Client: How does a helical minibinder grip a surface where aromatic and aliphatic side chains lie among charged ones? My target is a GAF domain-containing protein from Phyllobacteriaceae.

Target: MTMKLSGHDVDLDEPATVYEDRFTPGLFFSHLSQAIRYVACIPIGKQSGSVSIVSQSGLQFGVAEINVLHDHLLRSRAAKANPTAF

Starting binder: SEEEELEEEERRLMAEMEEFAENLIEEIRRAIREPSPEAVAEIQRRIRRFFEFLDEAEEVSEKVYERGMERLHEILDLFIELKEKVERRLAA

Predicted structure:
């Protein structure tokens, strides 16, 4: 799935790596969407200001971009949670 | 019935999720008592596996997923505490 963010085409299915802080090893995810959800689980009061995600295509996402992308994923999840019938 | 099978799978996944979370919490608490960079790396990898488990479980039950995310939040809070202790020991 792709979407535009600040004029860039963002592929939420491509691989990505989370850098939680400067001292923790990068954590690889098969999909950018997974990386975004993982970061969103980090307690906000304890999240490093240098947290970032780097996609395989080379895009870098800081806190602001991660929040926007996560909000999009929540909207998509809410639509999925409202199924029609069995 | 198919509904009965899905409910049974949900119960099994819930129990598995809680066991995974409890074991991980206990491992982090033990590591906090003897902090090391090796423990951080190992625990980070297990946290990723727990997250991946939750992704797969979501296809069966949103209830398991949502509860698991609450447990993951708790786990990450403890993991941050461990990382802080390791950083302090290395700085000393």
């Amino acid at each position: 799935m792709t979407m535009k963010l600040s004029g860039h085409d963002v592929d939420l299915d491509e691989p990505a790596t989370v850098y939680e802080d400067r001292f923790t090893p990068g954590l690889f995810f098969s999909h950018l969407s997974q990386a975004i959800r993982y970061v969103a689980c980090i307690p906000i009061g304890k999240q490093s200001g240098s947290v970032s995600i780097v996609s395989q295509s080379g895009l870098q996402f800081g806190v602001a971009e991660i929040n926007v992308l996560h909000d999009h994923l929540l909207r998509s999840r809410a639509a999925k949670a409202n199924p029609t019938a069995f | 019935s198919e509904e009965e099978e899905l409910e049974e799978e949900e119960r099994r996944l819930m129990a598995e999720m809680e066991e995974f979370a409890e074991n991980l919490i206990e491992e982090i608490r033990r590591a906090i008592r003897e902090p090391s960079p090796e423990a951080v790396a190992e625990i980070q990898r297990r946290i990723r596996r727990f997250f991946e488990f939750l992704d797969e479980a979501e296809e069966v039950s949103e209830k398991v997923y949502e509860r698991g995310m609450e447990r993951l939040h708790e786990i990450l809070d403890l993991f941050i505490e461990l990382k802080e202790k390791v950083e302090r020991r290395l700085a000393a």

Consultant: It has to cover the greasy groups while giving nearby polar ones partners. Here the binder's second and third helices face the target. All the structures and binding outcomes we discuss are computed, not measured.

Client: The first trial is Q44→N. The binder's Q44 hydrogen-bonds to target E20 and the P25 backbone, and rests on L27. Keep or toss?

Consultant: Toss; predicted binding worsens. Asparagine holds on to target P25 and L27 but loses E20. One carbon shorter, it probably cannot span both hydrogen-bond partners.

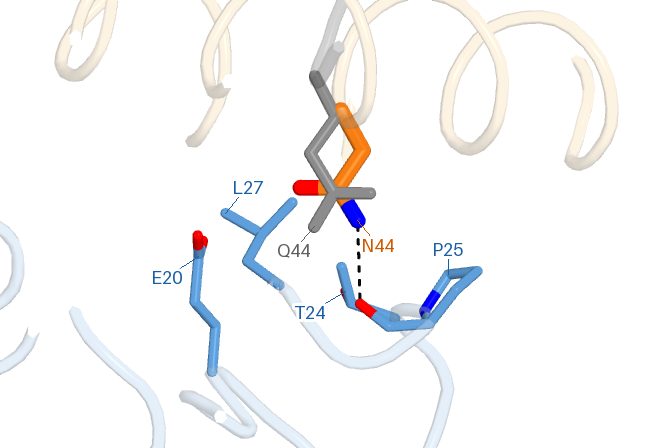
Q44→N near target E20, P25 and L27, with the old side chain gray, the new one orange and target residues blue. The close-ups each come from a single predicted structure, whose polar contacts are dashed; the description keeps to bonds found in a majority of the models.

Client: Does R48→L with E62→K and E87→Q outperform the incumbent, our best design so far? R48 lies against target L27 and F29, while E62 grazes R77 and E87 grazes F23.

Consultant: No, they are predicted to perform alike, so the incumbent stays. Leucine covers the same target pair, K62 brushes A81, and Q87 settles on F23. Arginine's charge may be dispensable at 48, though the combination could hide offsetting effects.

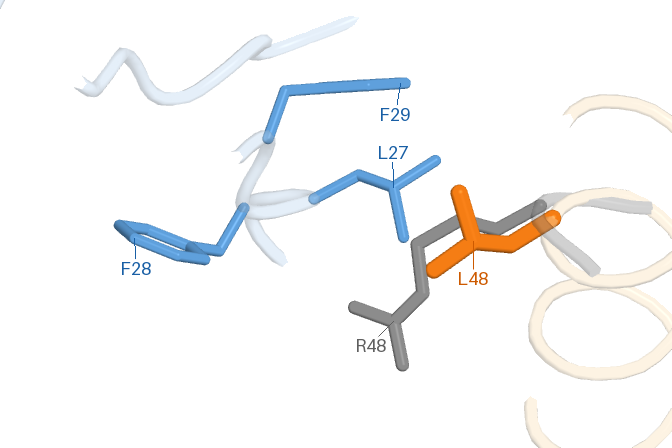
R48→L beside target L27, F28 and F29.

Client: L76, on the third helix, touches target Y38, C41 and I42. Is L76→F a good idea or a bad one?

Consultant: A good idea: predicted affinity rises, and F76 is carried forward. It keeps those contacts and adds target P43, while binder F51 now reaches C41. The larger ring seems to fill this hydrophobic patch better.

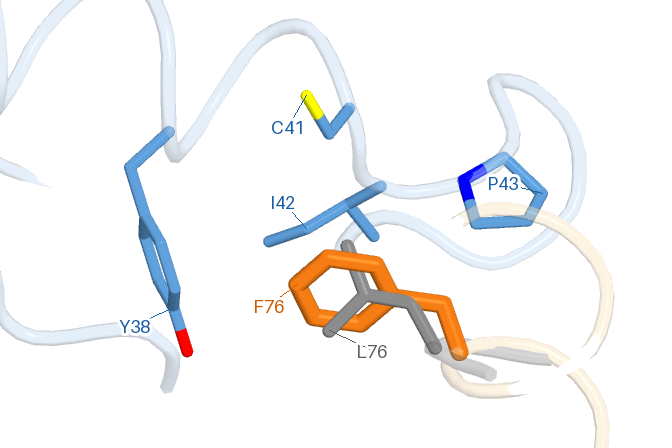
L76→F among target Y38, C41, I42 and P43.

Client: Suppose Q44→H replaces the glutamine linking target E20, P25 and L27. Would that be an upgrade?

Consultant: No, a large predicted downgrade. Histidine hydrogen-bonds to target E20 and Y38 and still touches L27, but the P25 backbone bond disappears. A rigid ring may be unable to reproduce the flexible amide's geometry.

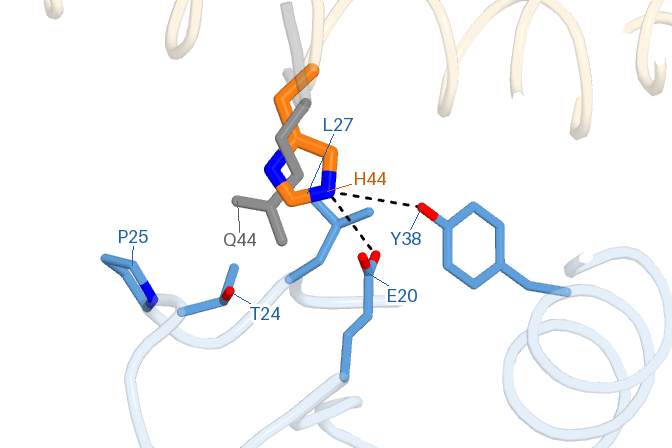
Q44→H with target E20, P25, L27 and Y38.

Client: E87 has no steady target contact in the incumbent. Is E87→Q alone enhancing, neutral or detrimental?

Consultant: Neutral in the prediction, so it is not adopted. Glutamine rests on target F23, but this peripheral contact apparently adds little.

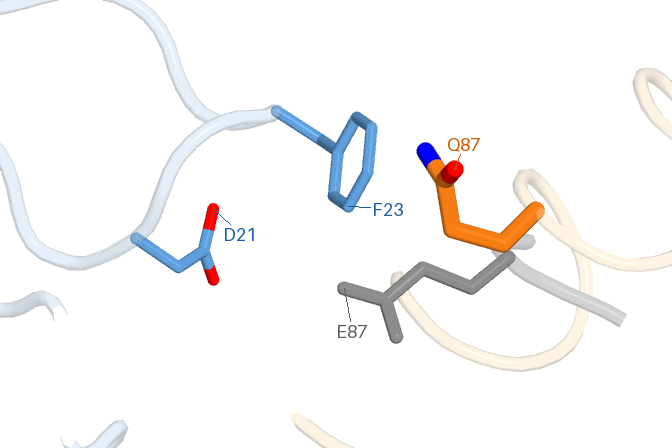
E87→Q near target D21 and F23.

Client: Q44→I puts a hydrocarbon where glutamine bonds to target E20 and P25. Keep or toss?

Consultant: Toss; modelled binding worsens. Isoleucine lies against target T24 and L27, but its side chain cannot hydrogen-bond. Packing alone does not appear to replace those polar links.

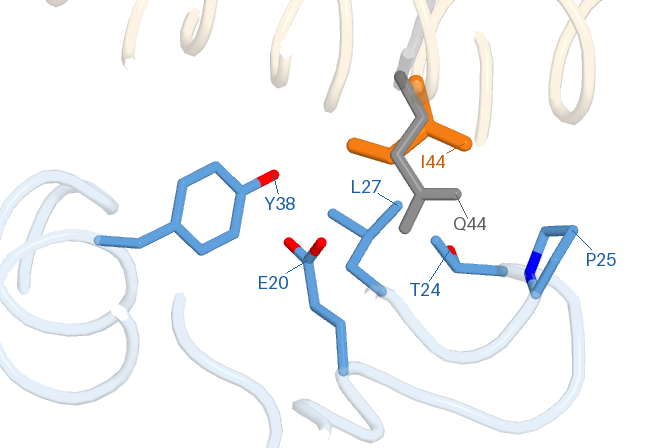
Q44→I with target E20, T24, P25 and L27.

Client: Does F51→Y with D55→W and E87→I outperform the incumbent? F51 touches target F29, R37, Y38 and C41, D55 forms a salt bridge with R37, and E87 has no steady partner.

Consultant: No, it is predicted to underperform. Y51 bonds to the target's Y38 backbone but leaves F29 and R37, which W55 covers along with Q34. I87 meets F23. The salt bridge goes, and binder L72 and F76 lose target C41. The added bulk may disturb the central packing, but no single mutation can be blamed.

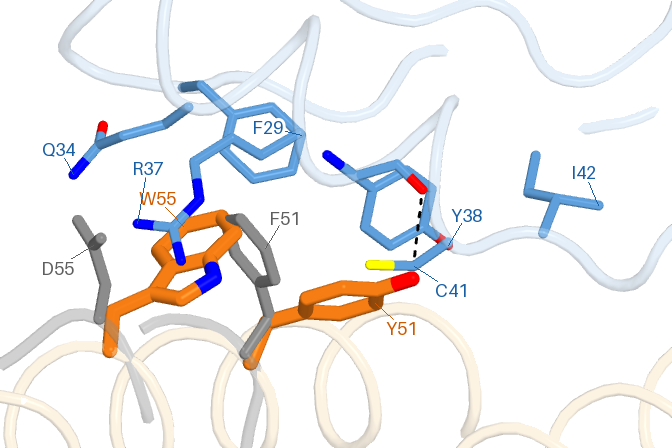
F51→Y and D55→W near target F29, Q34, R37, Y38 and C41.

Client: Binder Y65 makes no steady target contact at this stage. Good idea or bad idea, Y65→D?

Consultant: Neither, really. Predicted binding holds steady, and tyrosine stays. Aspartate finds no lasting partner either, despite the target arginines nearby.

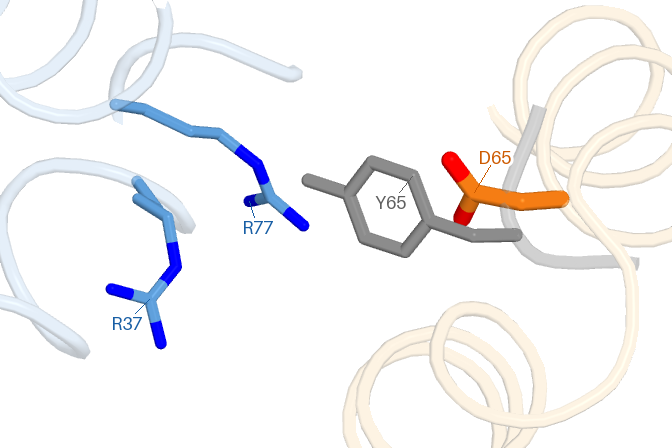
Y65→D near target R37 and R77.

Client: Suppose we combine R48→A, D55→N and D77→Q. R48 touches target L27 and F29 and bonds to the F28 backbone. D55 and D77 form salt bridges with target R37 and K46, respectively. An upgrade?

Consultant: Yes, a predicted upgrade, and all three join the incumbent. A48 keeps target L27, N55 hydrogen-bonds to R37, and Q77 just grazes P43. The contacts do not explain the gain, and no mutation is isolated. Burying charges costs favorable interactions with water, so neutral replacements may be cheaper to bury.

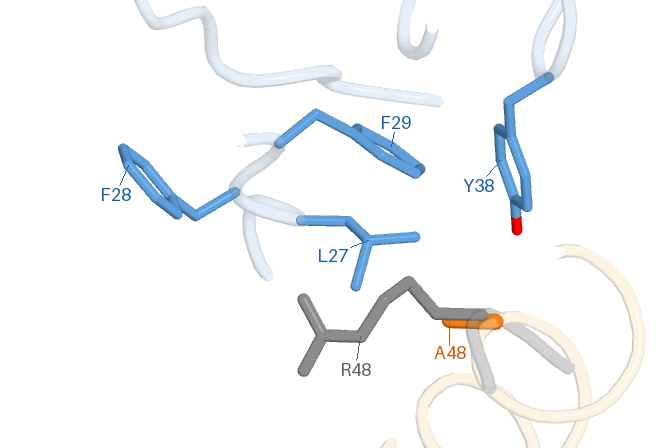
R48→A beside target L27, F28 and F29.

Client: How would you classify E58→D, F79→W and I80→F together? E58 pairs with target R37 and R77, F79 barely reaches E20, and I80 rests on P43 and K46.

Consultant: Detrimental to predicted affinity. The shorter D58 keeps only target R77, and F80 trades P43 for I42. W79 bonds to target E20, while binder Q44 loses E20 and T24. Competition for E20 could contribute, though these effects are entangled.

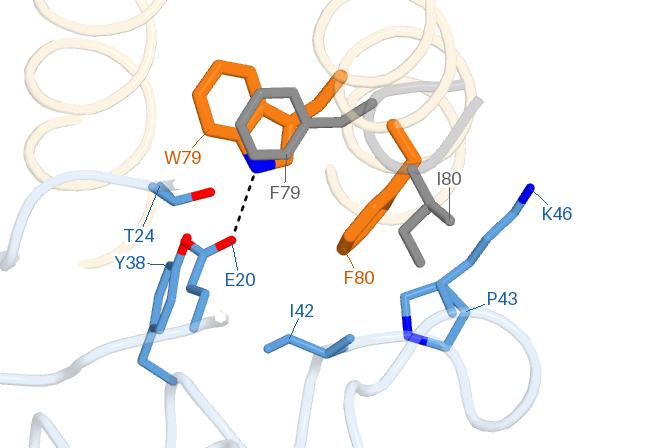
I80→F and F79→W near target E20, I42, P43 and K46.

Client: Now Q44→H on this incumbent, where glutamine bonds to target E20 and P25 and touches T24 and L27. Keep or toss?

Consultant: Toss; predicted binding again worsens sharply. Histidine bonds to target E20 and Y38 but lacks P25. No replacement tried keeps both of glutamine's hydrogen bonds, which suggests the pair matters.

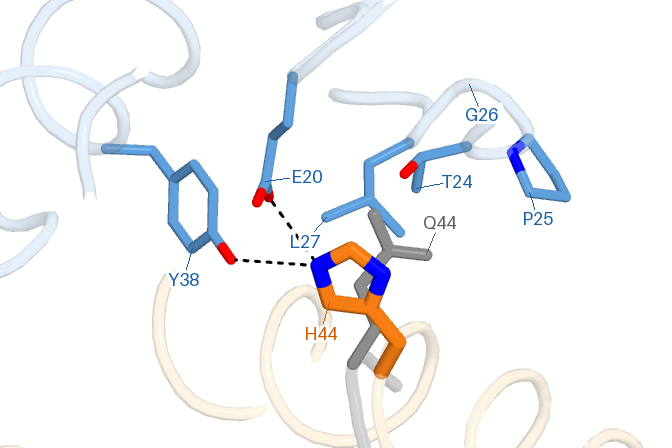
Q44→H with target E20, T24, P25, L27 and Y38.

Client: Does I80→F by itself outperform the incumbent, whose isoleucine touches target P43 and K46?

Consultant: No, it underperforms in the prediction. The ring keeps target K46 and exchanges P43 for I42, while binder E87 loses F23. The extra bulk seems to buy no better fit.

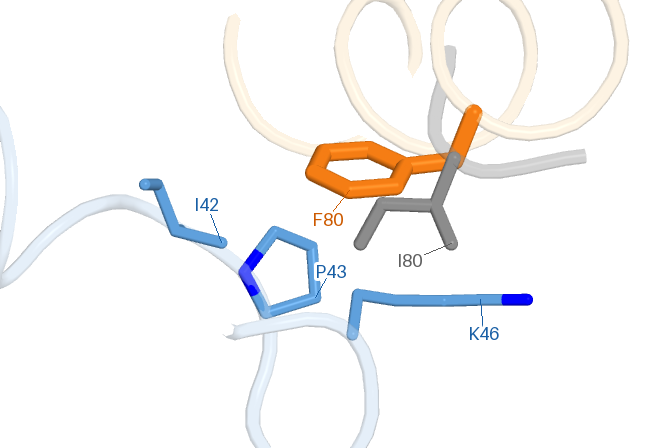
I80→F beside target I42, P43 and K46.

Client: E52, on the second helix, has no steady target contact. Is E52→L a good idea or a bad one?

Consultant: A good idea; computed affinity rises, and L52 is carried forward. Leucine lies against target F29 and Q34. It probably extends the hydrophobic surface beside binder F51, offering the target's ring a better neighbor than a carboxylate.

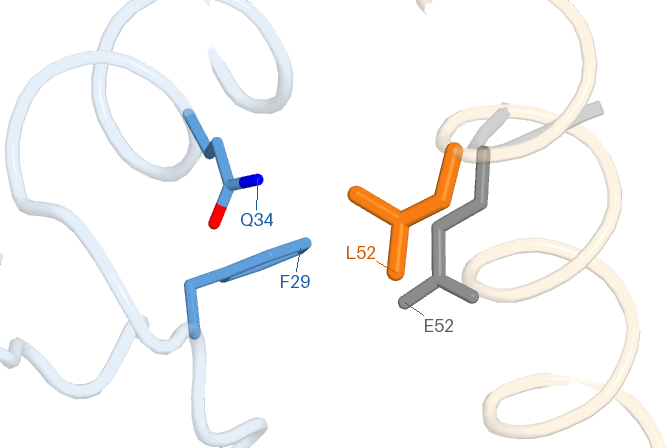
E52→L beside target F29 and Q34.

Client: Suppose we make R46→K in the binder, where arginine has no steady target contact. An upgrade?

Consultant: No, more of a wash in the prediction, so arginine stays. Lysine keeps the charge and likewise finds no partner. Binder I80 loses target P43, with no evident cost.

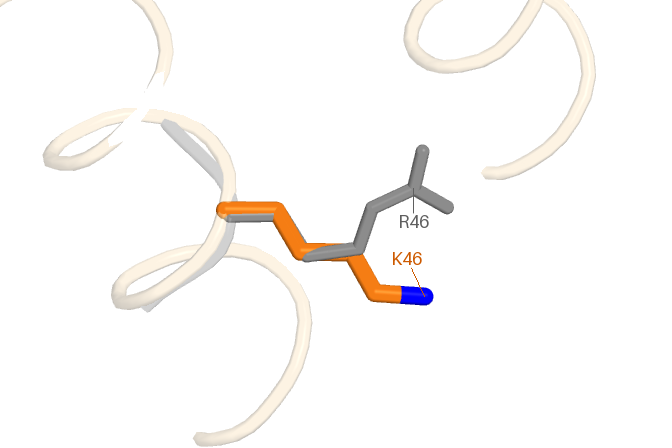
R46→K, with no target residue close enough to draw.

Client: With L52 in place, is I80→F enhancing, neutral or detrimental? Isoleucine starts against target P43 and K46.

Consultant: Neutral this time, as modelled, and isoleucine stays. Phenylalanine again touches target I42 and K46. Its contacts do not explain why the earlier penalty vanishes, but it helps in neither setting.

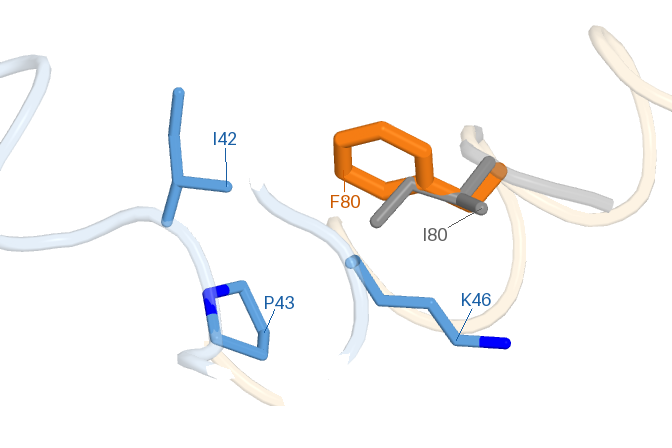
I80→F with target I42, P43 and K46.

Client: F51 spans target F29, Q34, R37, Y38 and C41. Keep or toss F51→I?

Consultant: Toss; predicted binding worsens. Isoleucine retains only target Y38 and C41, and binder K83 loses its hydrogen bond to T24. Hydrophobicity alone seems insufficient without the ring's reach.

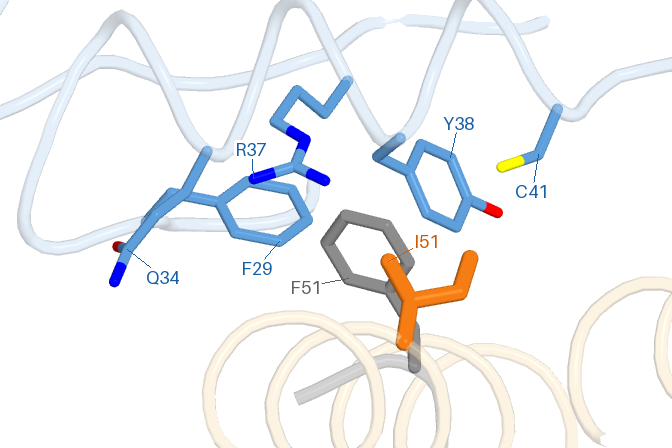
F51→I among target F29, Q34, R37, Y38 and C41.

Client: Which design comes out best overall?

Consultant: The one carrying R48→A, E52→L, D55→N, L76→F and D77→Q. Its predicted binding is far better than the starting design's, with a confidently modelled interface.

Final binder: SEEEELEEEERRLMAEMEEFAENLIEEIRRAIREPSPEAVAEIQRRIARFFLFLNEAEEVSEKVYERGMERLHEIFQLFIELKEKVERRLAA

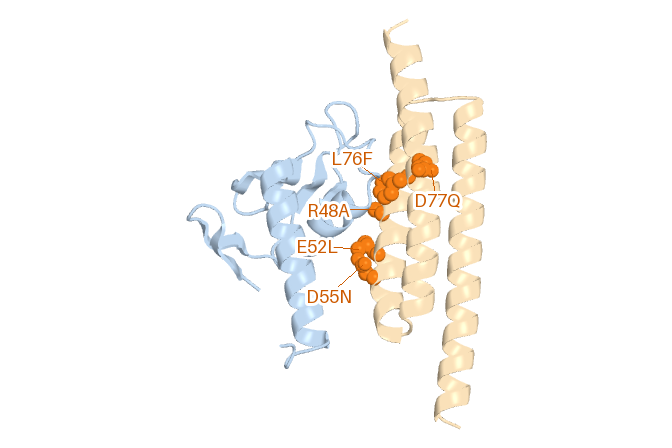
The final complex, with the target pale blue, the binder pale orange and side chains that differ from the start as orange spheres.

Client: So what does this target want from a binder?

Consultant: The predictions favor a hydrophobic center: phenylalanine at 51 across target F29 and Y38, phenylalanine at 76 over Y38 through P43, and leucine at 52 against F29. Binder M69 and L72 cover target C41, and I80 meets P43 and K46.

Around that, they favor glutamine at 44, linking target E20 to the P25 backbone. Alanine at 48 and neutral amides at 55 and 77 are favored as a set. Binder E58 pairs with target R37 and R77, Y65 bonds to R37 in the final model, and K83 pairs with E20 and D21, though none is individually shown to be essential.

The predictions argue against asparagine, isoleucine and especially histidine at 44, and against isoleucine at 51. Extra aromatic bulk is no general remedy: phenylalanine at 80 never helps, and both combinations containing tryptophan fare worse.